# A minibinder for a Funneliformis protein

A helical surface that mixes nonpolar, polar and charged side chains poses a double problem: a binder must cover the greasy parts closely while supplying partners for any polar groups it shields from water. The surface here belongs to 7551_t:CDS:1 from Funneliformis, possibly just one domain of that protein, and the binder has 89 residues.

Target sequence: MDPEYVNRIQPPPIPPVITAIDLLPARASMRATDINHLKIKYFNGEKAYYVACKRQRDLQGLGSLPQTIVSLTASKLWNSEPKNVKQAYIDMAQQAYETYQQRYIALYQRRI

Starting binder: NYDFSEWERLVRKAERSPPRKALEILEQILEEFPFFGLDDPEQKRRFLRLLDRLDRIFARIARNSSGENARSARRKRRIVRAMARIVRQ

The two are predicted to dock like this:
């Protein structure tokens, strides 16, 4: 891999262009596990920002960058983002969690 | 905050493994890259020491292997070095 690509991912935009579905894991998350654990692991601002950075990588034609490089770059960018940008991604992650939580509760409780 | 103990365990296992198995273990580490803050100097130093250890393992594999295993090890050395560069910024 060419080291010159390391710092080329531009910060993703606000408002976030990713969706709640982009944060959901593909499988095991639909089990009856502790829903608060899922919030901590999948529905947080840093994770949402990382997913947006992967999308930004693809939009910039940098699809050859390994996920490990994207993840480190996203961490650096996240730490330097102003509070309003961080809050936008935190809010998006919270909205995604609430949508998932509503779906989970409806499915679990529909037997009444 | 990332828990480095799992990574350190896997690195020790890779150090004791034949080249093909070592590459499989180390590829798993690289694919599951932790998402954590790098502004903590202690975490940064610990992470850089881990990356240096990975680089040495890949160097050993590249020297002691041929074909795809050697090429894969050399490619992964470049990735680890790029990671270290980002962390040092």
């Amino acid at each position: 891999m060419d080291p010159e690509y390391v710092n080329r991912i531009q910060p993703p935009p606000i408002p976030p262009v990713i969706t709640a579905i982009d944060l959901l894991p593909a499988r095991a998350s639909m089990r009856a596990t502790d829903i608060n654990h899922l919030k901590i692991k999948y529905f947080n601002g840093e994770k949402a920002y990382y997913v947006a950075c992967k999308r930004q990588r693809d939009l910039q034609g940098l699809g050859s960058l390994p996920q490990t490089i994207v993840s480190l770059t996203a961490s650096k960018l996240w730490n330097s983002e102003p509070k309003n940008v961080k809050q936008a991604y935190i809010d998006m992650a919270q909205q995604a969690y609430e949508t998932y939580q509503q779906r989970y509760i409806a499915l679990y409780q529909r037997r009444i | 905050n990332y828990d480095f103990s799992e990574w350190e365990r896997l690195v020790r296992k890779a150090e004791r493994s034949p080249p093909r198995k070592a590459l499989e273990i180390l590829e798993q580490i690289l694919e599951e890259f932790p998402f954590f803050g790098l502004d903590d100097p202690e975490q940064k130093r610990r992470f850089l020491r881990l990356l240096d250890r990975l680089d040495r393992i890949f160097a050993r594999i590249a020297r002691n292997s041929s074909g795809e295993n050697a090429r894969s090890a050399r490619r992964k050395r470049r990735i680890v070095r790029a990671m270290a560069r980002i962390v040092r910024q």

Every structure and binding outcome described here comes from computation, not experiment. Each mutant is made from the baseline, the best design so far, and compared with it.

1. The first mutant combines Phe35→Gln, in a binder loop, with Ala82→Met, in binder helix 4. It is predicted to bind less strongly than the baseline, the starting design, which stays in place. Phe35 lies against target Tyr50, while Ala82 only grazes target Met1, Val6 and Ile69. The mutant has no reliable bound model, so the loss could reflect either the missing ring or the longer side chain at 82.

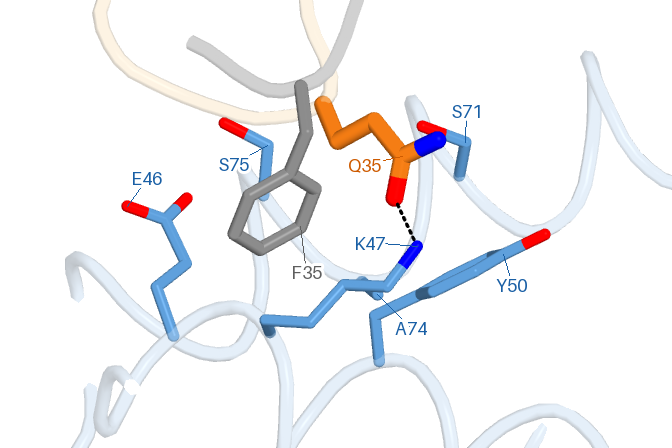
Phe35→Gln near target Glu46, Lys47 and Tyr50, with the old side chain gray, the new one orange and target residues blue. Throughout, dashed lines are the polar contacts of just the one model drawn; only those that persist from model to model count as bonds in the text.

2. The binder bearing the loop mutations Phe33→Ala and Phe36→Leu is predicted to stick worse than the baseline and is dropped. Phe33 covers target Thr68, Ser71 and Leu72, and the Phe36 backbone hydrogen-bonds to target Ser75. Alanine could hardly cover the same surface, but the mutant's placement is uncertain and the two effects cannot be separated.

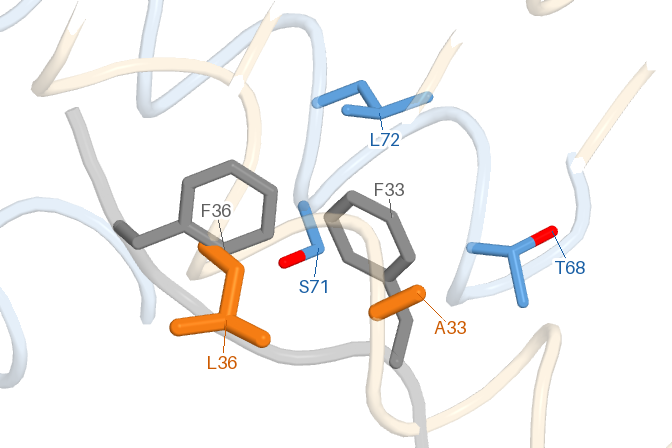
Phe33→Ala and Phe36→Leu, overlaid on the earlier pose beside target Thr68, Ser71 and Leu72.

3. With Ile79→Val and Val87→Arg, both in helix 4, the expected binding is weaker, and the baseline stands. Ile79 rests on target Pro66 and Val87 on target Leu72. No dependable pose emerges; shortening one nonpolar side chain or bringing a charge up to a leucine could each be costly.

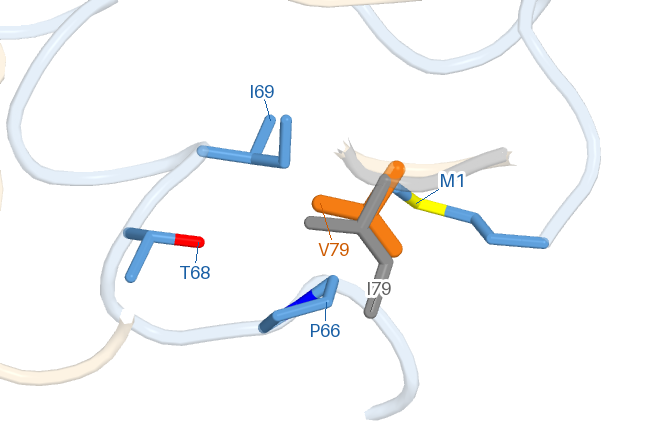
Ile79→Val, overlaid on the earlier pose near target Pro66, Thr68 and Ile69.

4. Assessed for binding, the loop mutant Leu38→Phe is predicted to be weaker than the baseline and is not kept. Leu38 only brushes target Leu72 and Asn79, and the mutant cannot be placed with confidence. A light contact evidently need not mean spare room: the rigid ring may crowd the target or disturb the loop.

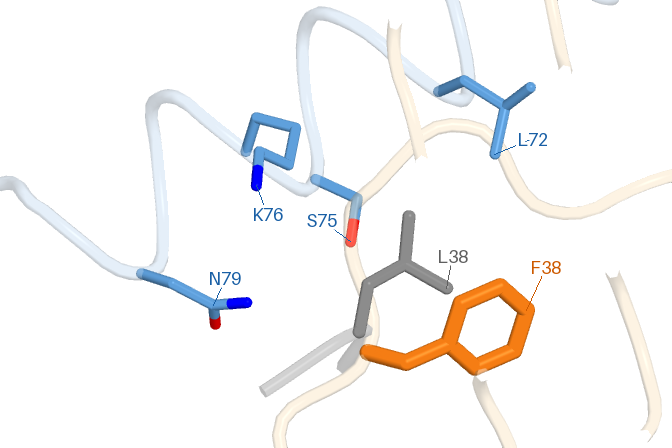
Leu38→Phe, overlaid on the earlier pose near target Leu72, Ser75, Lys76 and Asn79.

5. The binder bearing Phe35→Trp sticks about as well as the baseline in the prediction, so phenylalanine stays. In place of the contact with target Tyr50, this loop residue now leans on target Leu72 and makes a backbone hydrogen bond to target Ser71. A larger aromatic ring seems to be tolerated, trading contacts without net gain.

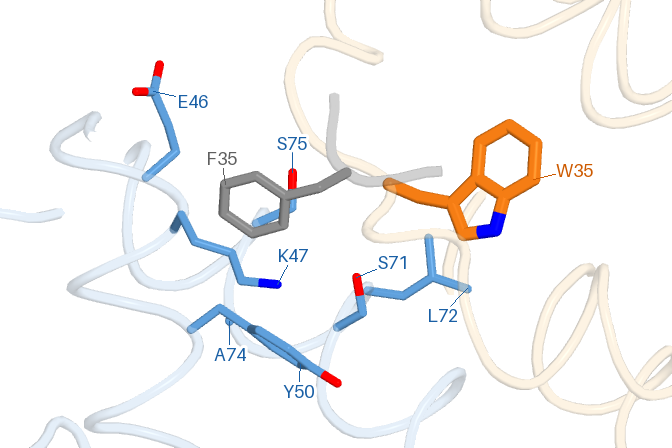
Phe35→Trp with target Tyr50, Ser71 and Leu72 among its surroundings.

6. The mutant with Phe35→Ile in the loop and Met83→Ser in helix 4 is expected to show weaker binding and is set aside. In the baseline, Phe35 meets target Tyr50, and Met83 spans target Thr68 and Leu72. Isoleucine lacks a flat ring and serine offers little nonpolar surface, but with no trustworthy pose either explanation remains conjecture.

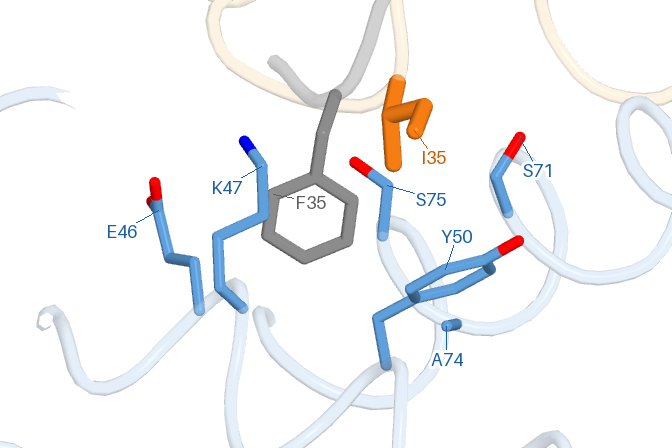
Phe35→Ile near target Glu46, Lys47 and Tyr50.

7. For Phe47→Leu, in binder helix 3, predicted binding is far stronger, and this mutant becomes the baseline. Phe47 presses on target Leu72, whereas leucine scarcely reaches it. The gains lie in the binder loop, where the Phe33 backbone hydrogen-bonds to target Gln67, and the backbones of Pro34 and Phe36 to target Ser71. Binder Gln89 gives up its hydrogen bond to target Asn7. The smaller side chain plausibly lets the loop settle against the target helix.

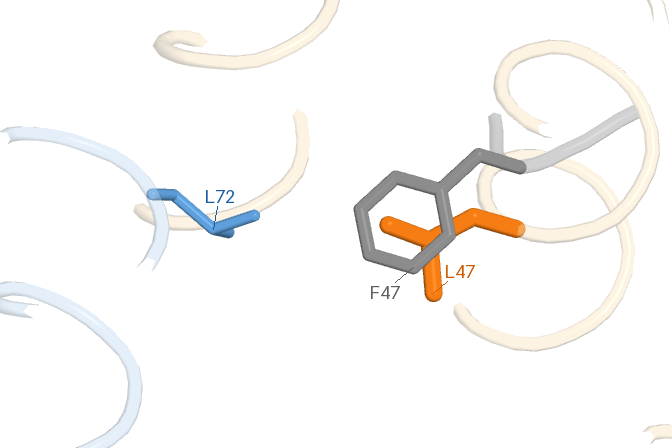
Phe47→Leu beside target Leu72.

8. The binder bearing Arg85→Ala in helix 4 and Gln89→Ser at the chain's end is predicted to stick better, and both mutations are carried forward. Arg85 touches target Pro3 and hydrogen-bonds to its backbone; alanine sits against target Met1 instead. Position 89 keeps its backbone hydrogen bond to target Lys76. Meanwhile binder Arg78 forms salt bridges with target Asp2 and Glu4 and lies against target Tyr5. The pair may allow this acidic segment to approach Arg78, though neither mutation can be credited alone.

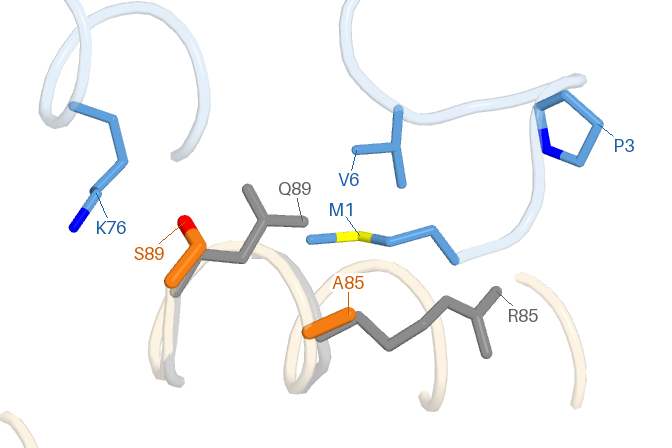
Arg85→Ala and Gln89→Ser with target Met1, Pro3, Val6 and Lys76.

9. Combining Pro34→Arg in the loop with Arg78→Ala in helix 4 gives far weaker expected binding, and the baseline is retained. Arg34 packs against and hydrogen-bonds to target Tyr50 and Gln67, replacing proline's backbone bond to target Ser71. Ala78 makes no lasting contact, so the salt bridges vanish, and binder Phe33 loses its bond to target Gln67. The new contacts apparently cannot make up for the lost charge pairing and altered loop.

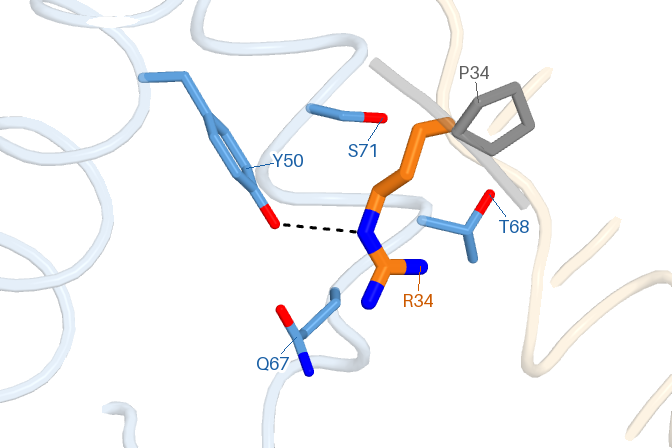
Pro34→Arg with target Tyr50, Gln67, Thr68 and Ser71.

10. Assessed with Phe35→Tyr in the loop and Ala85→Ile in helix 4, predicted binding is about as strong as that of the baseline, which is kept. By now Phe35 nestles among target Glu46, Lys47, Tyr50, Ala74 and Ser75. Tyrosine preserves these contacts except Lys47 and adds a hydrogen bond to Glu46. Ile85 meets target Val6 rather than Met1, while binder Arg78 loses target Asp2 and Tyr5. Gains and losses may simply cancel.

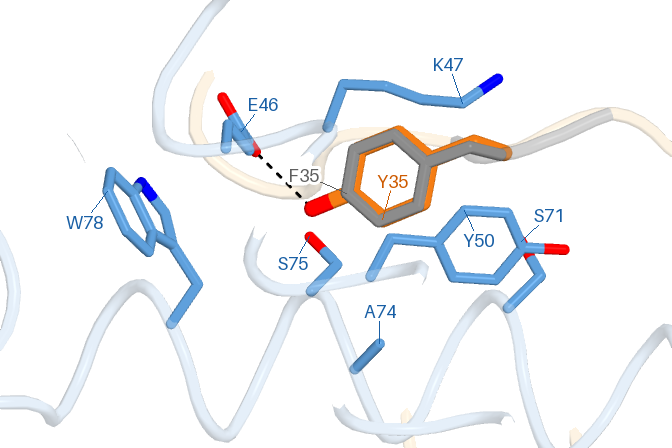
Phe35→Tyr among target Glu46, Lys47, Tyr50, Ala74 and Ser75.

11. The binder bearing Phe35→Leu in the loop and Arg78→Met in helix 4 is modelled as sticking far worse and is discarded. Leucine keeps target Glu46 and Tyr50 and reaches Ser71, but leaves Lys47, Ala74 and Ser75. Methionine is long like arginine yet uncharged, and finds no stable partner. The loop's backbone bonds from Phe33 to target Gln67 and from Phe36 to target Ser71 also disappear. Both mutations may contribute.

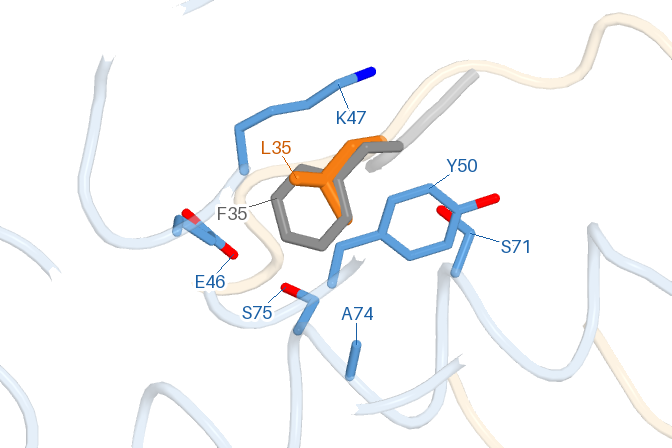
Phe35→Leu near target Glu46, Tyr50 and Ser71.

12. The helix 4 mutant with Ile79→Met and Ala85→Val is expected to show far weaker binding, leaving the baseline unchanged. Ile79 fits among target Tyr5, Pro66 and Ile69, but methionine retains only Pro66. Val85 keeps target Met1 and adds Val6. Farther away, binder Leu30 parts from target Thr68 and binder Leu38 from target Leu72. Isoleucine's branched shape may help seat the helix, although the valine's share in the loss is unknown.

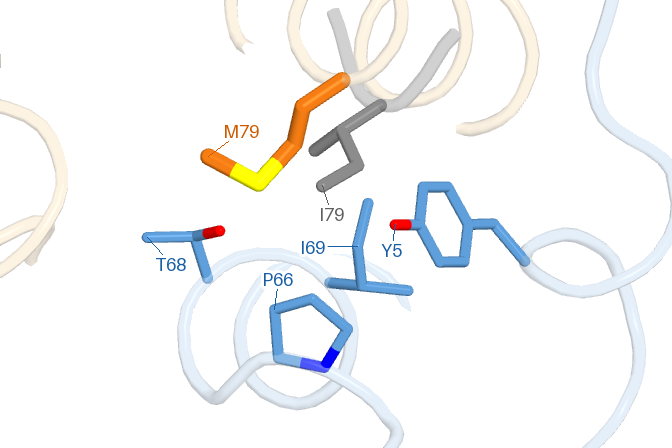
Ile79→Met with target Tyr5, Pro66, Thr68 and Ile69.

13. When Arg78→Ser in helix 4 is assessed alone, predicted binding is far weaker, and arginine stays. Short, neutral serine holds none of target Asp2, Glu4 and Tyr5. Binder Phe33 and Pro34 also lose their backbone bonds to the target. This single mutation isolates the value of Arg78 and suggests that its charge pairing steadies the whole pose.

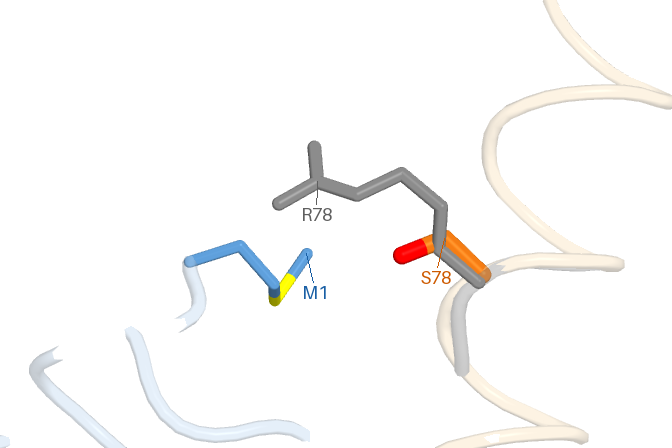
Arg78→Ser near target Met1, with the old binder overlaid on the new pose.

14. The binder bearing Ala82→His in helix 4 is predicted to stick far worse and is not adopted. Alanine's methyl group lies against target Tyr5; histidine contacts target Ile69 instead, as binder Met83 now does too. Phe33 and Phe36 lose their backbone bonds to target Gln67 and Ser71, respectively. A bulky side chain here probably shifts the binder out of register.

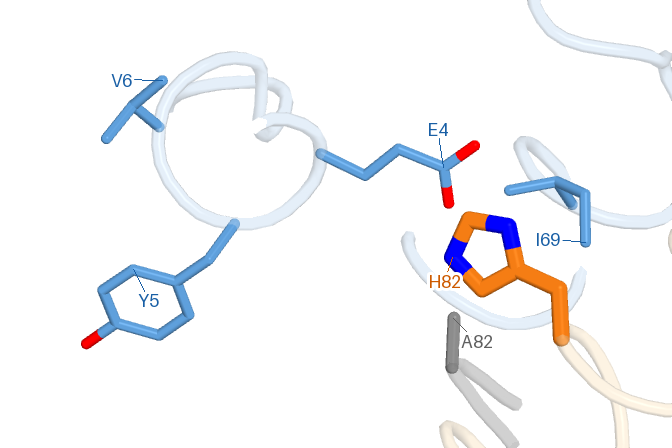
Ala82→His among target Glu4, Tyr5, Val6 and Ile69.

15. With Arg78→Ser and Met83→Leu together in helix 4, expected binding is far weaker, and the baseline holds. The model gives no credible arrangement to compare with Arg78's salt bridges or Met83's contacts with target Thr68 and Leu72. Since the serine mutation is already very costly alone, little can be concluded about leucine.

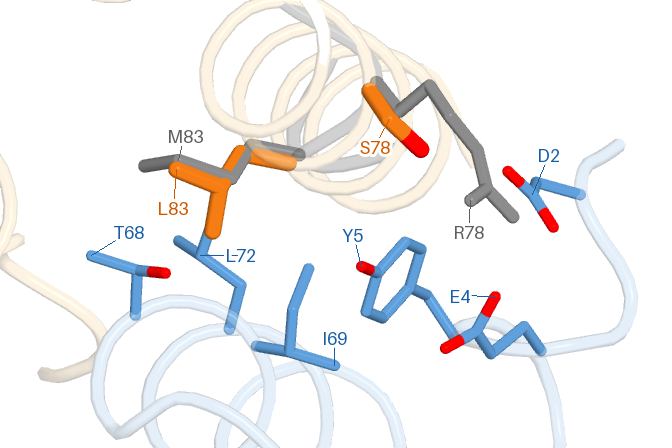
Arg78→Ser and Met83→Leu, overlaid on the earlier pose near target Asp2, Glu4, Thr68 and Leu72.

16. Assessed for binding, the mutant with Pro34→Val in the loop and Arg78→Leu in helix 4 is predicted to be far weaker and is dropped. Valine touches target Tyr50 but lacks proline's backbone bond to target Ser71. Binder Phe35 takes up a bond to Ser71 and moves from target Glu46 and Lys47 to Leu72. Leu78 has no persistent contact, again suggesting that nonpolar bulk cannot replace arginine's charge; the effect of valine is not isolated.

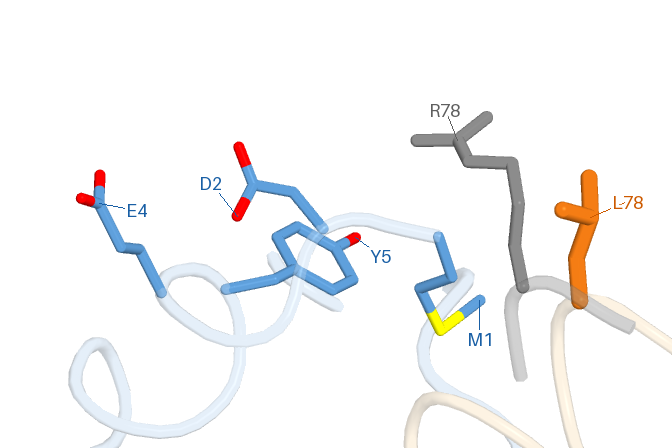
Arg78→Leu near target Met1, Asp2, Glu4 and Tyr5.

The best design overall is mutant 8, carrying Phe47→Leu, Arg85→Ala and Gln89→Ser. Its interface is modelled with confidence, and its predicted binding is far stronger than that of the starting design.

Final binder: NYDFSEWERLVRKAERSPPRKALEILEQILEEFPFFGLDDPEQKRRLLRLLDRLDRIFARIARNSSGENARSARRKRRIVRAMAAIVRS

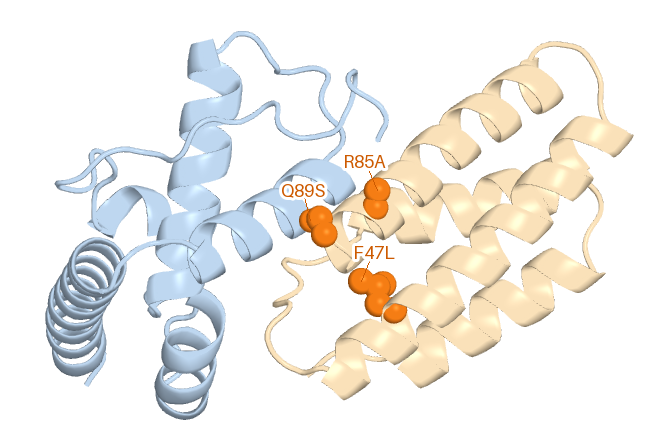
The final complex, with the target pale blue, the binder pale orange and the side chains that differ from the start as orange spheres.

For this target, the predictions favor a loop and a helix working together. The binder loop lays backbone hydrogen bonds along target Gln67, Ser71 and Ser75, while its Phe33, Phe36 and Leu38 gather around target Leu72. Position 35, beside target Tyr50, accepts phenylalanine, tryptophan or tyrosine; nonaromatic replacements fare worse, though always alongside another mutation. Leucine is favored over phenylalanine at both 38 and 47.

On helix 4, the predictions favor arginine at 78, facing target Asp2 and Glu4, and a small residue at 82 against target Tyr5. Nonpolar Ile79, Met83, Ile86 and Val87 cover the patch formed by target Pro66, Ile69 and Leu72, and alanine at 85 with serine at 89 is preferred as a pair. The changes to avoid are removing the charge at 78, adding bulk at 38, 47 or 82, and pursuing a local contact at the expense of the loop's backbone hydrogen bonds.